Reading the interface between a nanobody and an Agrilus odorant-binding protein

Our starting design is a nanobody of 113 residues, modelled against a patch of helix and loop on an odorant-binding protein from Agrilus.

The target sequence: MKILLFLLSCAFISNRIEASPMNEAQLANAAKLIRNVCQPKLKISDKLIENMHKGDFPENEKVMCYLECVLRMGQLMKNGKFDEKSALSQIPTLPPERQQPTRDSIKKCAEKGQNDDKCLAAFETAKCIYFDNPENYFLP

The starting nanobody: DVQLQASGGGSVQAGGSLRLSCVASQNIDDFNFMGWYRQVPGSQRERVALISEYFIEYAGSVEGRFTISRDNAKNSIYLQMNNLKPEDSAVYYCRAGGIFSYWGQGTQVTVSS

Modelled complex:
């Protein structure tokens, strides 16, 4: 039991420590895995998720808490708030062409993620990131 | 495979107008957004305008002079360019955004003084 939990923890850390940039296919696969966890948990429809990629961010509780699940699975949330330090530390794992645009969006939007309501914090951060650079939005 | 066909470029004097068209080979609702980009030789492509079902966005340098629009029935987007300036001279590219990026061939816009 303890050895298995340690190995799982090391596997996640090891993947990040290797610091090899993902290619676009690997990023898409990682996003799909996160969606497969968060979408059924929040019971959010395909249409609501797809419409966010088109720029539709309604203040719907399922949408906001889905985005919280997504950001938390990416280790971008800490204590119910967006964690800029953790987000910036993960930039080197992104495809090279996404690294600087994503860094810029995180720096512009991090303060939006400090609401005491974690779902609203995640929602405001993700929405800010989208409209800062829609062509670079890759959240599931 | 997705194909984007851009057209409508040409030469005009400063203050003139042009209308660019981009026709997609599939339903444009399948994309997250579409847009127009432009490139001057030796520079990177710059975003001019984006459009989706839910938003329109313009670069600050063209806001108020350019209008992007959609016609879903014709699988097309358009860029109406008014009050053209010499600095608007560039190759204009149509883009469709989604999981993958698709680019049309460029169409040259030349604005003379």
């Amino acid at each position: 039991m303890k050895i298995l939990l340690f190995l799982l923890s090391c596997a996640f850390i090891s993947n990040r420590i290797e610091a090899s940039p993902m290619n676009e296919a690997q990023l898409a696969n990682a996003a799909k895995l996160i969606r497969n966890v968060c979408q059924p948990k929040l019971k959010i429809s395909d249409k609501l998720i797809e419409n966010m990629h088109k720029g539709d961010f309604p203040e719907n509780e399922k949408v906001m808490c889905y985005l919280e699940c997504v950001l938390r699975m990416g280790q971008l949330m800490k204590n119910g708030k967006f964690d800029e330090k953790s987000a910036l530390s993960q930039i080197p794992t992104l495809p090279p062409e996404r690294q600087q645009p994503t860094r810029d969006s995180i720096k512009k939007c991090a303060e939006k993620g400090q609401n005491d309501d974690k779902c609203l914090a995640a929602f405001e951060t993700a929405k800010c990131i989208y409209f800062d650079n829609p062509e670079n939005y890759f959240l599931p | 495979d997705v194909q984007l066909q851009a057209s409508g470029g040409g030469s005009v004097q400063a203050g003139g107008s042009l209308r660019l068209s981009c026709v997609a080979s599939q339903n444009i609702d399948d994309f997250n957004f579409m847009g127009w980009y432009r490139q001057v030789p030796g520079s990177q492509r710059e975003r001019v305008a984006l459009i989706s079902e839910y938003f329109i966005e313009y670069a600050g340098s063209v806001e108020g002079r350019f209008t992007i629009s959609r016609d879903n029935a014709k699988n097309s987007i358009y860029l109406q360019m008014n009050n053209l300036k010499p600095e608007d001279s560039a190759v204009y590219y149509c883009r469709a955004g989604g999981i993958f990026s698709y680019w049309g061939q460029g169409t040259q816009v030349t604005v003379s003084s």

Residues are numbered sequentially along each chain, not by an antibody scheme. Every structure here, and every verdict on whether binding rises, falls or holds, is computed rather than measured.

How does the nanobody sit? In CDR1, Asp29 makes a backbone hydrogen bond to target Lys54, Asn32 rests on target His53, and Phe33 lies against target Pro134 and Glu135. In CDR2, Leu50 meets target Pro134, and Ser52 hydrogen-bonds to the backbone of target Lys54. The binder's Tyr54 covers target Asn51, Lys54 and Asp56, while its Phe55 spans target Lys54, Gly55, Tyr130, Phe131 and Pro134. Target Glu135 takes a hydrogen bond from framework Tyr37 and forms salt bridges with framework Arg47 and CDR3 Arg95.

Every mutation is in the binder, and each variant is compared with its parent, the best design so far.

Is Tyr54 to Asn, in CDR2, predicted to be an improvement or a regression?

Result: A large regression. Tyrosine hydrogen-bonds to target Asn51 and lies across target Asn51, Lys54 and Asp56. With asparagine, the nanobody cannot be placed reliably, so we have no new contacts to read. A small amide probably cannot replace the ring's broad surface.

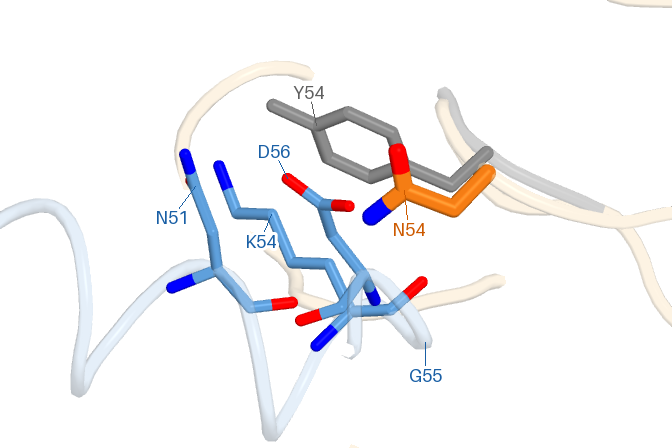
Tyr54 to Asn laid onto the parent's pose, with the old side chain gray, the new one orange, and target Asn51, Lys54, Gly55 and Asp56 blue. Only one of the repeated predictions is pictured each time, with dashes for its possible hydrogen bonds; the text follows the consensus of the predictions, so the two can differ.

Assume we change Glu57 to Ile, also in CDR2. Is binding predicted to drop?

Result: No, it is predicted to rise sharply, and this variant becomes the parent. Glutamate only grazes target Phe131 and Pro134, whereas isoleucine settles against that proline. A hydrocarbon side chain plausibly suits this nonpolar patch better than a charge. Meanwhile, binder Leu50 gains contact with target Glu135, and binder Phe33 leaves target Pro134.

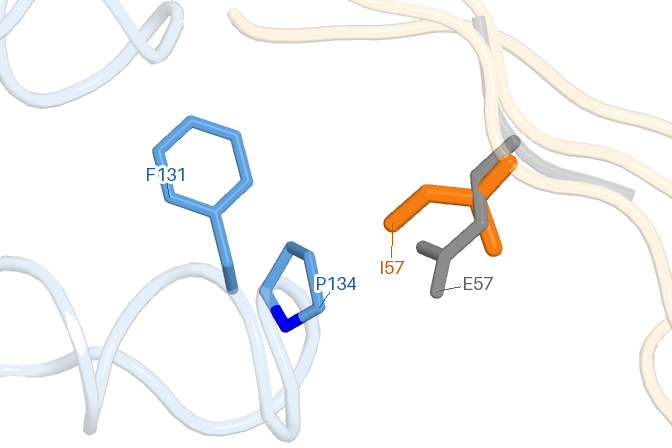
Glu57 to Ile, beside target Phe131 and Pro134.

Could Ile57 to Tyr boost predicted binding?

Result: No, it is expected to reduce binding greatly. Isoleucine's contact with target Pro134 disappears, and tyrosine finds no lasting partner. Binder Phe33 regains that proline and binder Arg95 pairs with target Glu135, while binder Leu50 loses that glutamate. The rigid ring may simply fit poorly here.

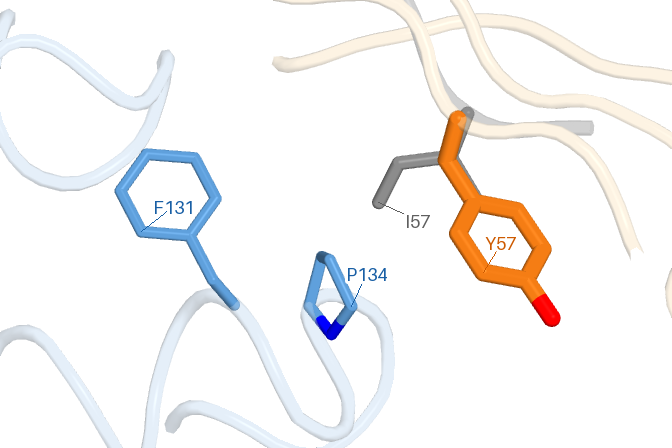
Ile57 to Tyr, beside target Phe131 and Pro134.

Would ordering Phe55 to Ile together with Ile57 to Thr, both in CDR2, give us a better predicted binder?

Result: No, a worse one. Ile55 keeps target Tyr130, Phe131 and Pro134 but lacks the ring's reach to target Lys54 and Gly55. Thr57 makes no consistent contact, and binder Leu50 comes off target Pro134. Added packing by binder Tyr37 and Ser52 apparently does not compensate. Either mutation, or both, could be responsible.

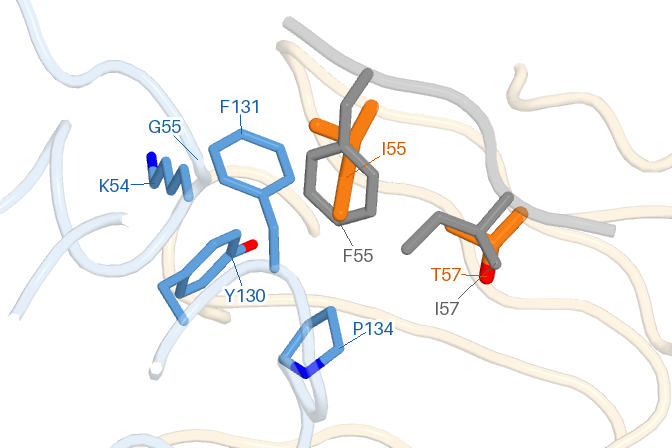
Phe55 to Ile and Ile57 to Thr, with target Lys54, Gly55, Tyr130, Phe131 and Pro134.

Could Phe31 to Leu in CDR1, combined with Ile57 to Thr, give a tighter modelled hold?

Result: No, the predicted hold is far looser. Position 31 only brushes target Lys54 with either residue, and threonine again gives up target Pro134. Binder Phe33 picks up that proline, while binder Leu50 loses target Glu135. The small, polar threonine is a natural suspect, but neither variant tests it alone.

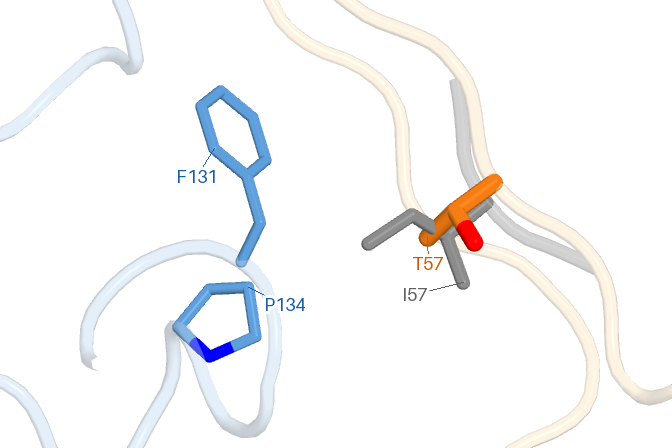
Ile57 to Thr, beside target Phe131 and Pro134.

In predicted binding, is Phe33 to Asp in CDR1 an improvement or a regression?

Result: A large regression. The parent's ring lies against target Glu135, and the variant has no dependable docked arrangement. A reasonable inference is that aspartate both removes a packing surface and brings a negative charge toward another.

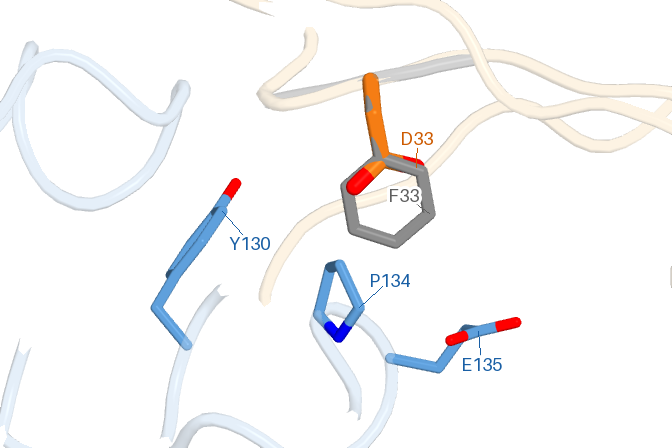
Phe33 to Asp laid onto the parent's pose, with target Tyr130, Pro134 and Glu135.

Suppose we introduce Ile57 to Leu. Is binding predicted to drop?

Result: No, it is predicted to stay about level, and the parent keeps isoleucine. Both side chains rest on target Pro134, which binder Phe33 also reaches in the variant. This spot seems to accept either branching pattern in an aliphatic side chain of this size.

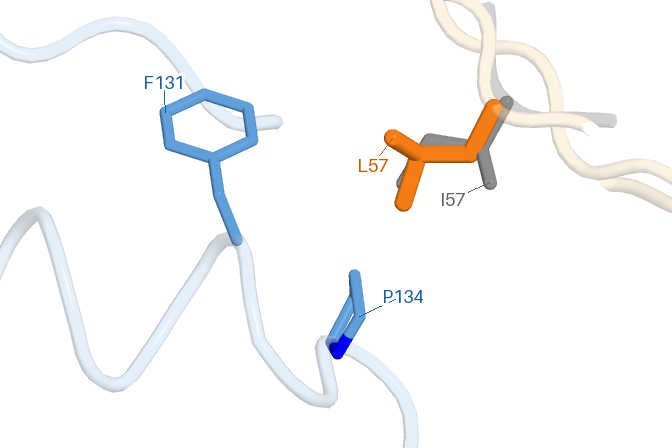
Ile57 to Leu, beside target Phe131 and Pro134.

Could Phe33 to Trp together with Tyr54 to Phe strengthen predicted binding?

Result: Yes, it is expected to, and both mutations pass into the new parent. Trp33 lies against target Glu135, as phenylalanine did. Phe54 keeps target Asn51, Lys54 and Asp56, but loses the hydrogen bond to that asparagine and the parent's contact with target Gly55. The hydroxyl therefore looks dispensable in this setting. The larger indole may pack better, but we cannot divide the credit between the mutations.

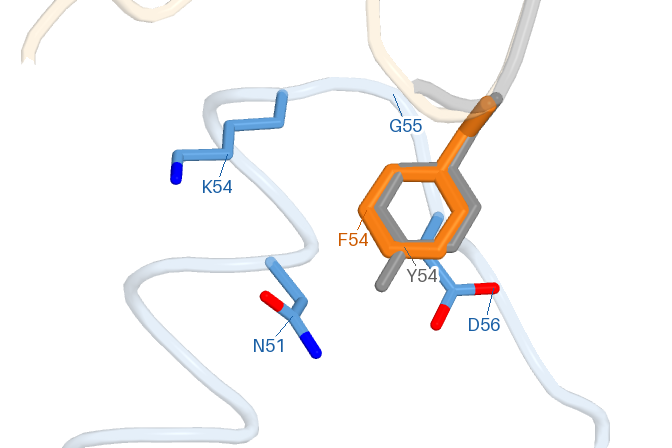
Tyr54 to Phe, with target Asn51, Lys54, Gly55 and Asp56.

Would ordering Trp33 to Leu give us a better predicted binder than we have now?

Result: No, a much worse one. Leucine touches target Pro134 in place of target Glu135, and binder Ile57 loses that proline. Taken with the aspartate variant, this suggests that position 33 needs a broad aromatic face against the glutamate.

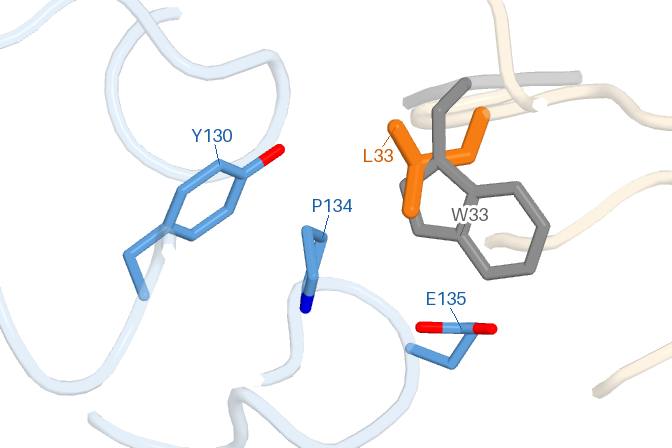
Trp33 to Leu, with target Tyr130, Pro134 and Glu135.

Could Asp29 to Glu, in CDR1, tighten the modelled hold?

Result: No, the predicted hold stays similar, and aspartate remains. Both residues make the backbone hydrogen bond to target Lys54. A main-chain interaction presumably cares little about one more carbon in the side chain.

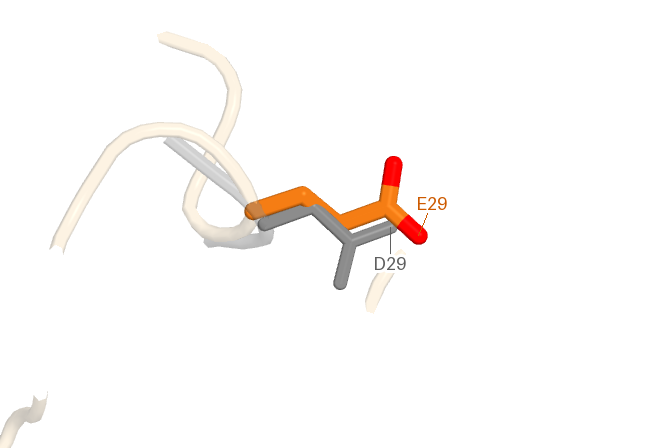
Asp29 to Glu, with no target residue near enough to draw.

Is Phe31 to Ile a predicted improvement or a regression?

Result: A regression. Both side chains merely skim target Lys54, so the contacts do not explain the loss. Phenylalanine might help shape CDR1, though that is conjecture.

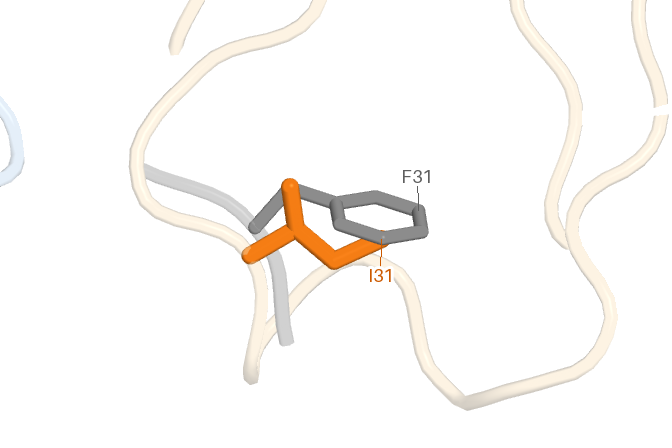
Phe31 to Ile, with no target residue close enough to show.

Assume we change Asn32 to Pro in CDR1. Is binding predicted to fall?

Result: Yes, it is predicted to fall steeply. Proline keeps asparagine's contacts with target His53 and Lys54. Elsewhere, binder Ile57 loses target Pro134, and binder Ile99 gains a backbone hydrogen bond to target Arg98. Proline restricts the backbone and lacks an amide hydrogen, so it may alter the loop and shift how the nanobody sits.

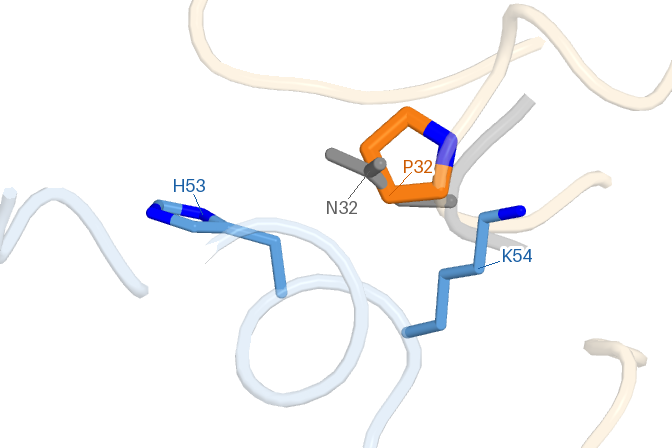
Asn32 to Pro, beside target His53 and Lys54.

Could Ser52 to Arg, in CDR2, boost predicted affinity?

Result: No, it is expected to weaken binding severely. Serine hydrogen-bonds to the backbone of target Lys54, while the arginine variant yields no trustworthy placement. There is probably too little room for a long, charged side chain where a small hydroxyl meets the target's main chain.

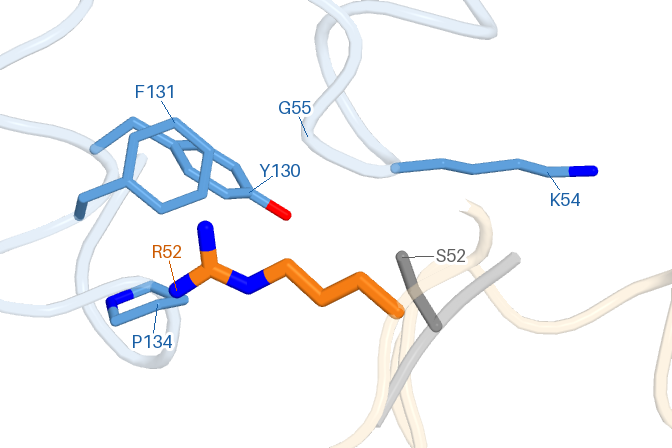
Ser52 to Arg laid onto the parent's pose, with target Lys54, Gly55, Tyr130, Phe131 and Pro134.

Would choosing Phe31 to Tyr give us a better predicted binder?

Result: No, a worse one. Either ring makes only glancing contact with target Lys54, but binder Ile57 loses target Pro134 in the variant. The added hydroxyl may act indirectly, since nothing in its own contacts accounts for the result.

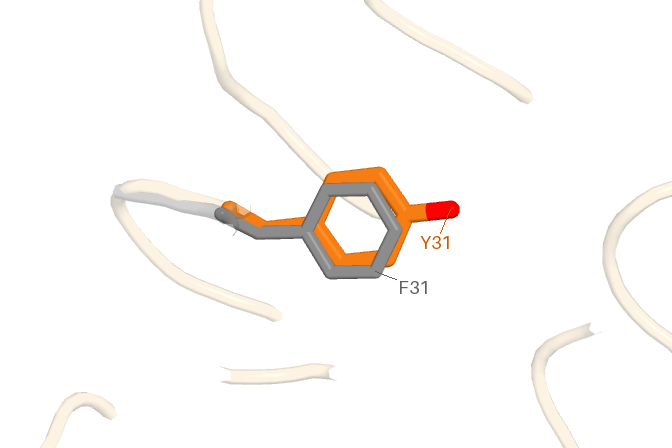
Phe31 to Tyr, with no target residue within drawing distance.

Could Asp29 to Thr in CDR1, with Glu53 to Arg in CDR2, give a tighter modelled hold?

Result: No, the predicted hold is about the same, and neither mutation is kept. Threonine preserves the backbone hydrogen bond to target Lys54. Binder Glu53 hardly meets that lysine, and its replacement puts a positive charge near target Lys47. Any repulsion seems either small or offset by the other mutation.

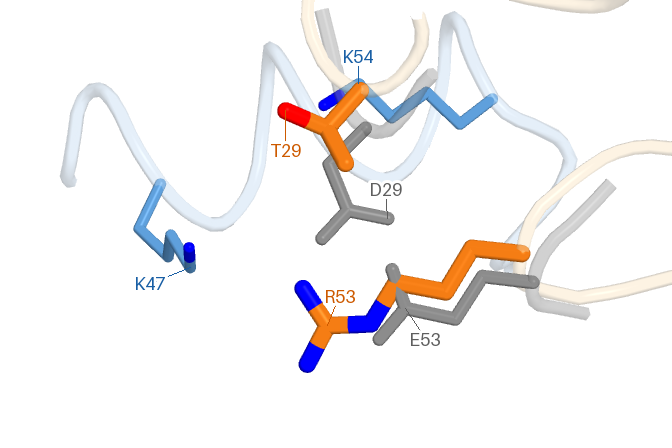
Asp29 to Thr and Glu53 to Arg, with target Lys47 and Lys54.

In predicted binding, is Ile57 to Met an improvement or a regression?

Result: An improvement, and this variant becomes the parent. Methionine keeps isoleucine's contact with target Pro134 and also reaches target Phe131. Its long, flexible, nonpolar chain can probably follow this surface in a way that the branched side chains and rigid tyrosine cannot.

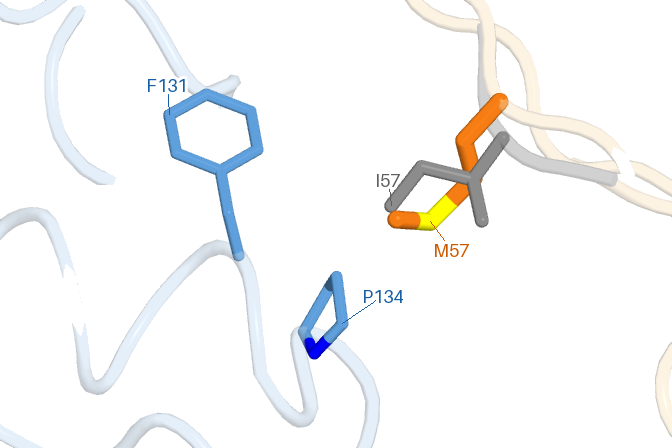
Ile57 to Met, beside target Phe131 and Pro134.

Suppose we introduce Phe31 to Trp along with Phe54 to Asn. Is binding predicted to drop?

Result: Yes, it is predicted to drop a long way. Position 31 still only grazes target Lys54. Asn54 trades the ring's packing against target Asn51 and Lys54 for a hydrogen bond to that lysine's backbone, and touches target Gly55 and Asp56. Binder Leu50 gains target Glu135. The result echoes the earlier asparagine variant, but single changes at position 31 also do harm, so both mutations may contribute.

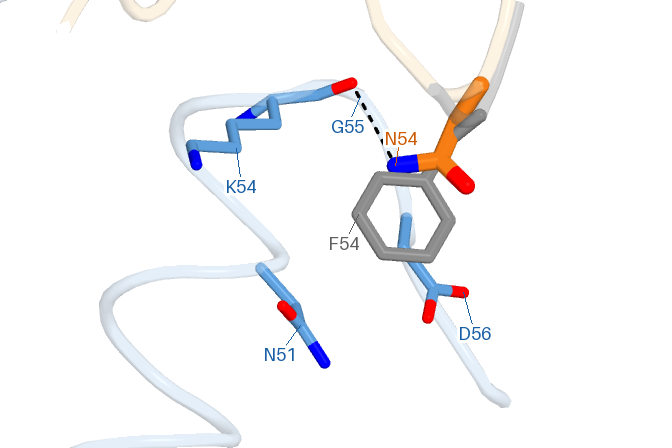
Phe54 to Asn, with target Asn51, Lys54, Gly55 and Asp56.

The best design overall carries Phe33 to Trp, Tyr54 to Phe and Glu57 to Met. It is predicted to bind far better than the start, and its interface is modelled with confidence.

Its sequence: DVQLQASGGGSVQAGGSLRLSCVASQNIDDFNWMGWYRQVPGSQRERVALISEFFIMYAGSVEGRFTISRDNAKNSIYLQMNNLKPEDSAVYYCRAGGIFSYWGQGTQVTVSS

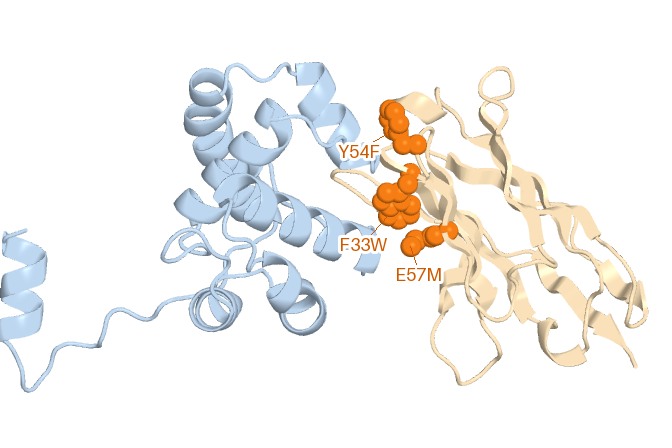
The whole final complex, with the target pale blue, the binder pale orange, and side chains that differ from the start as orange spheres.

What, then, does this target want from a binder? Along target Asn51 to Asp56, the predictions favor an aromatic ring at binder position 54, with no apparent need for a hydroxyl, and a small hydrogen-bonding serine at 52. Binder Asn32 rests on target His53 and Lys54, and binder Glu53 forms a salt bridge with that lysine in the final model. Binder position 29 bonds through the backbone and appears tolerant.

Around target Tyr130, Phe131 and Pro134, the predictions favor nonpolar cover from the binder: Leu50, Phe55 bridging both stretches of the site, and an aliphatic side chain at 57, where methionine does best of those tried. Target Glu135 is met by binder Tyr37 and Arg47, with an aromatic face preferred at binder position 33.

On the binder, the predictions argue against glutamate, tyrosine and possibly threonine at 57, losing the ring at 33 or 54, arginine at 52, and proline at 32. They also favor leaving Phe31 alone, a reminder that a residue can matter while scarcely touching the target.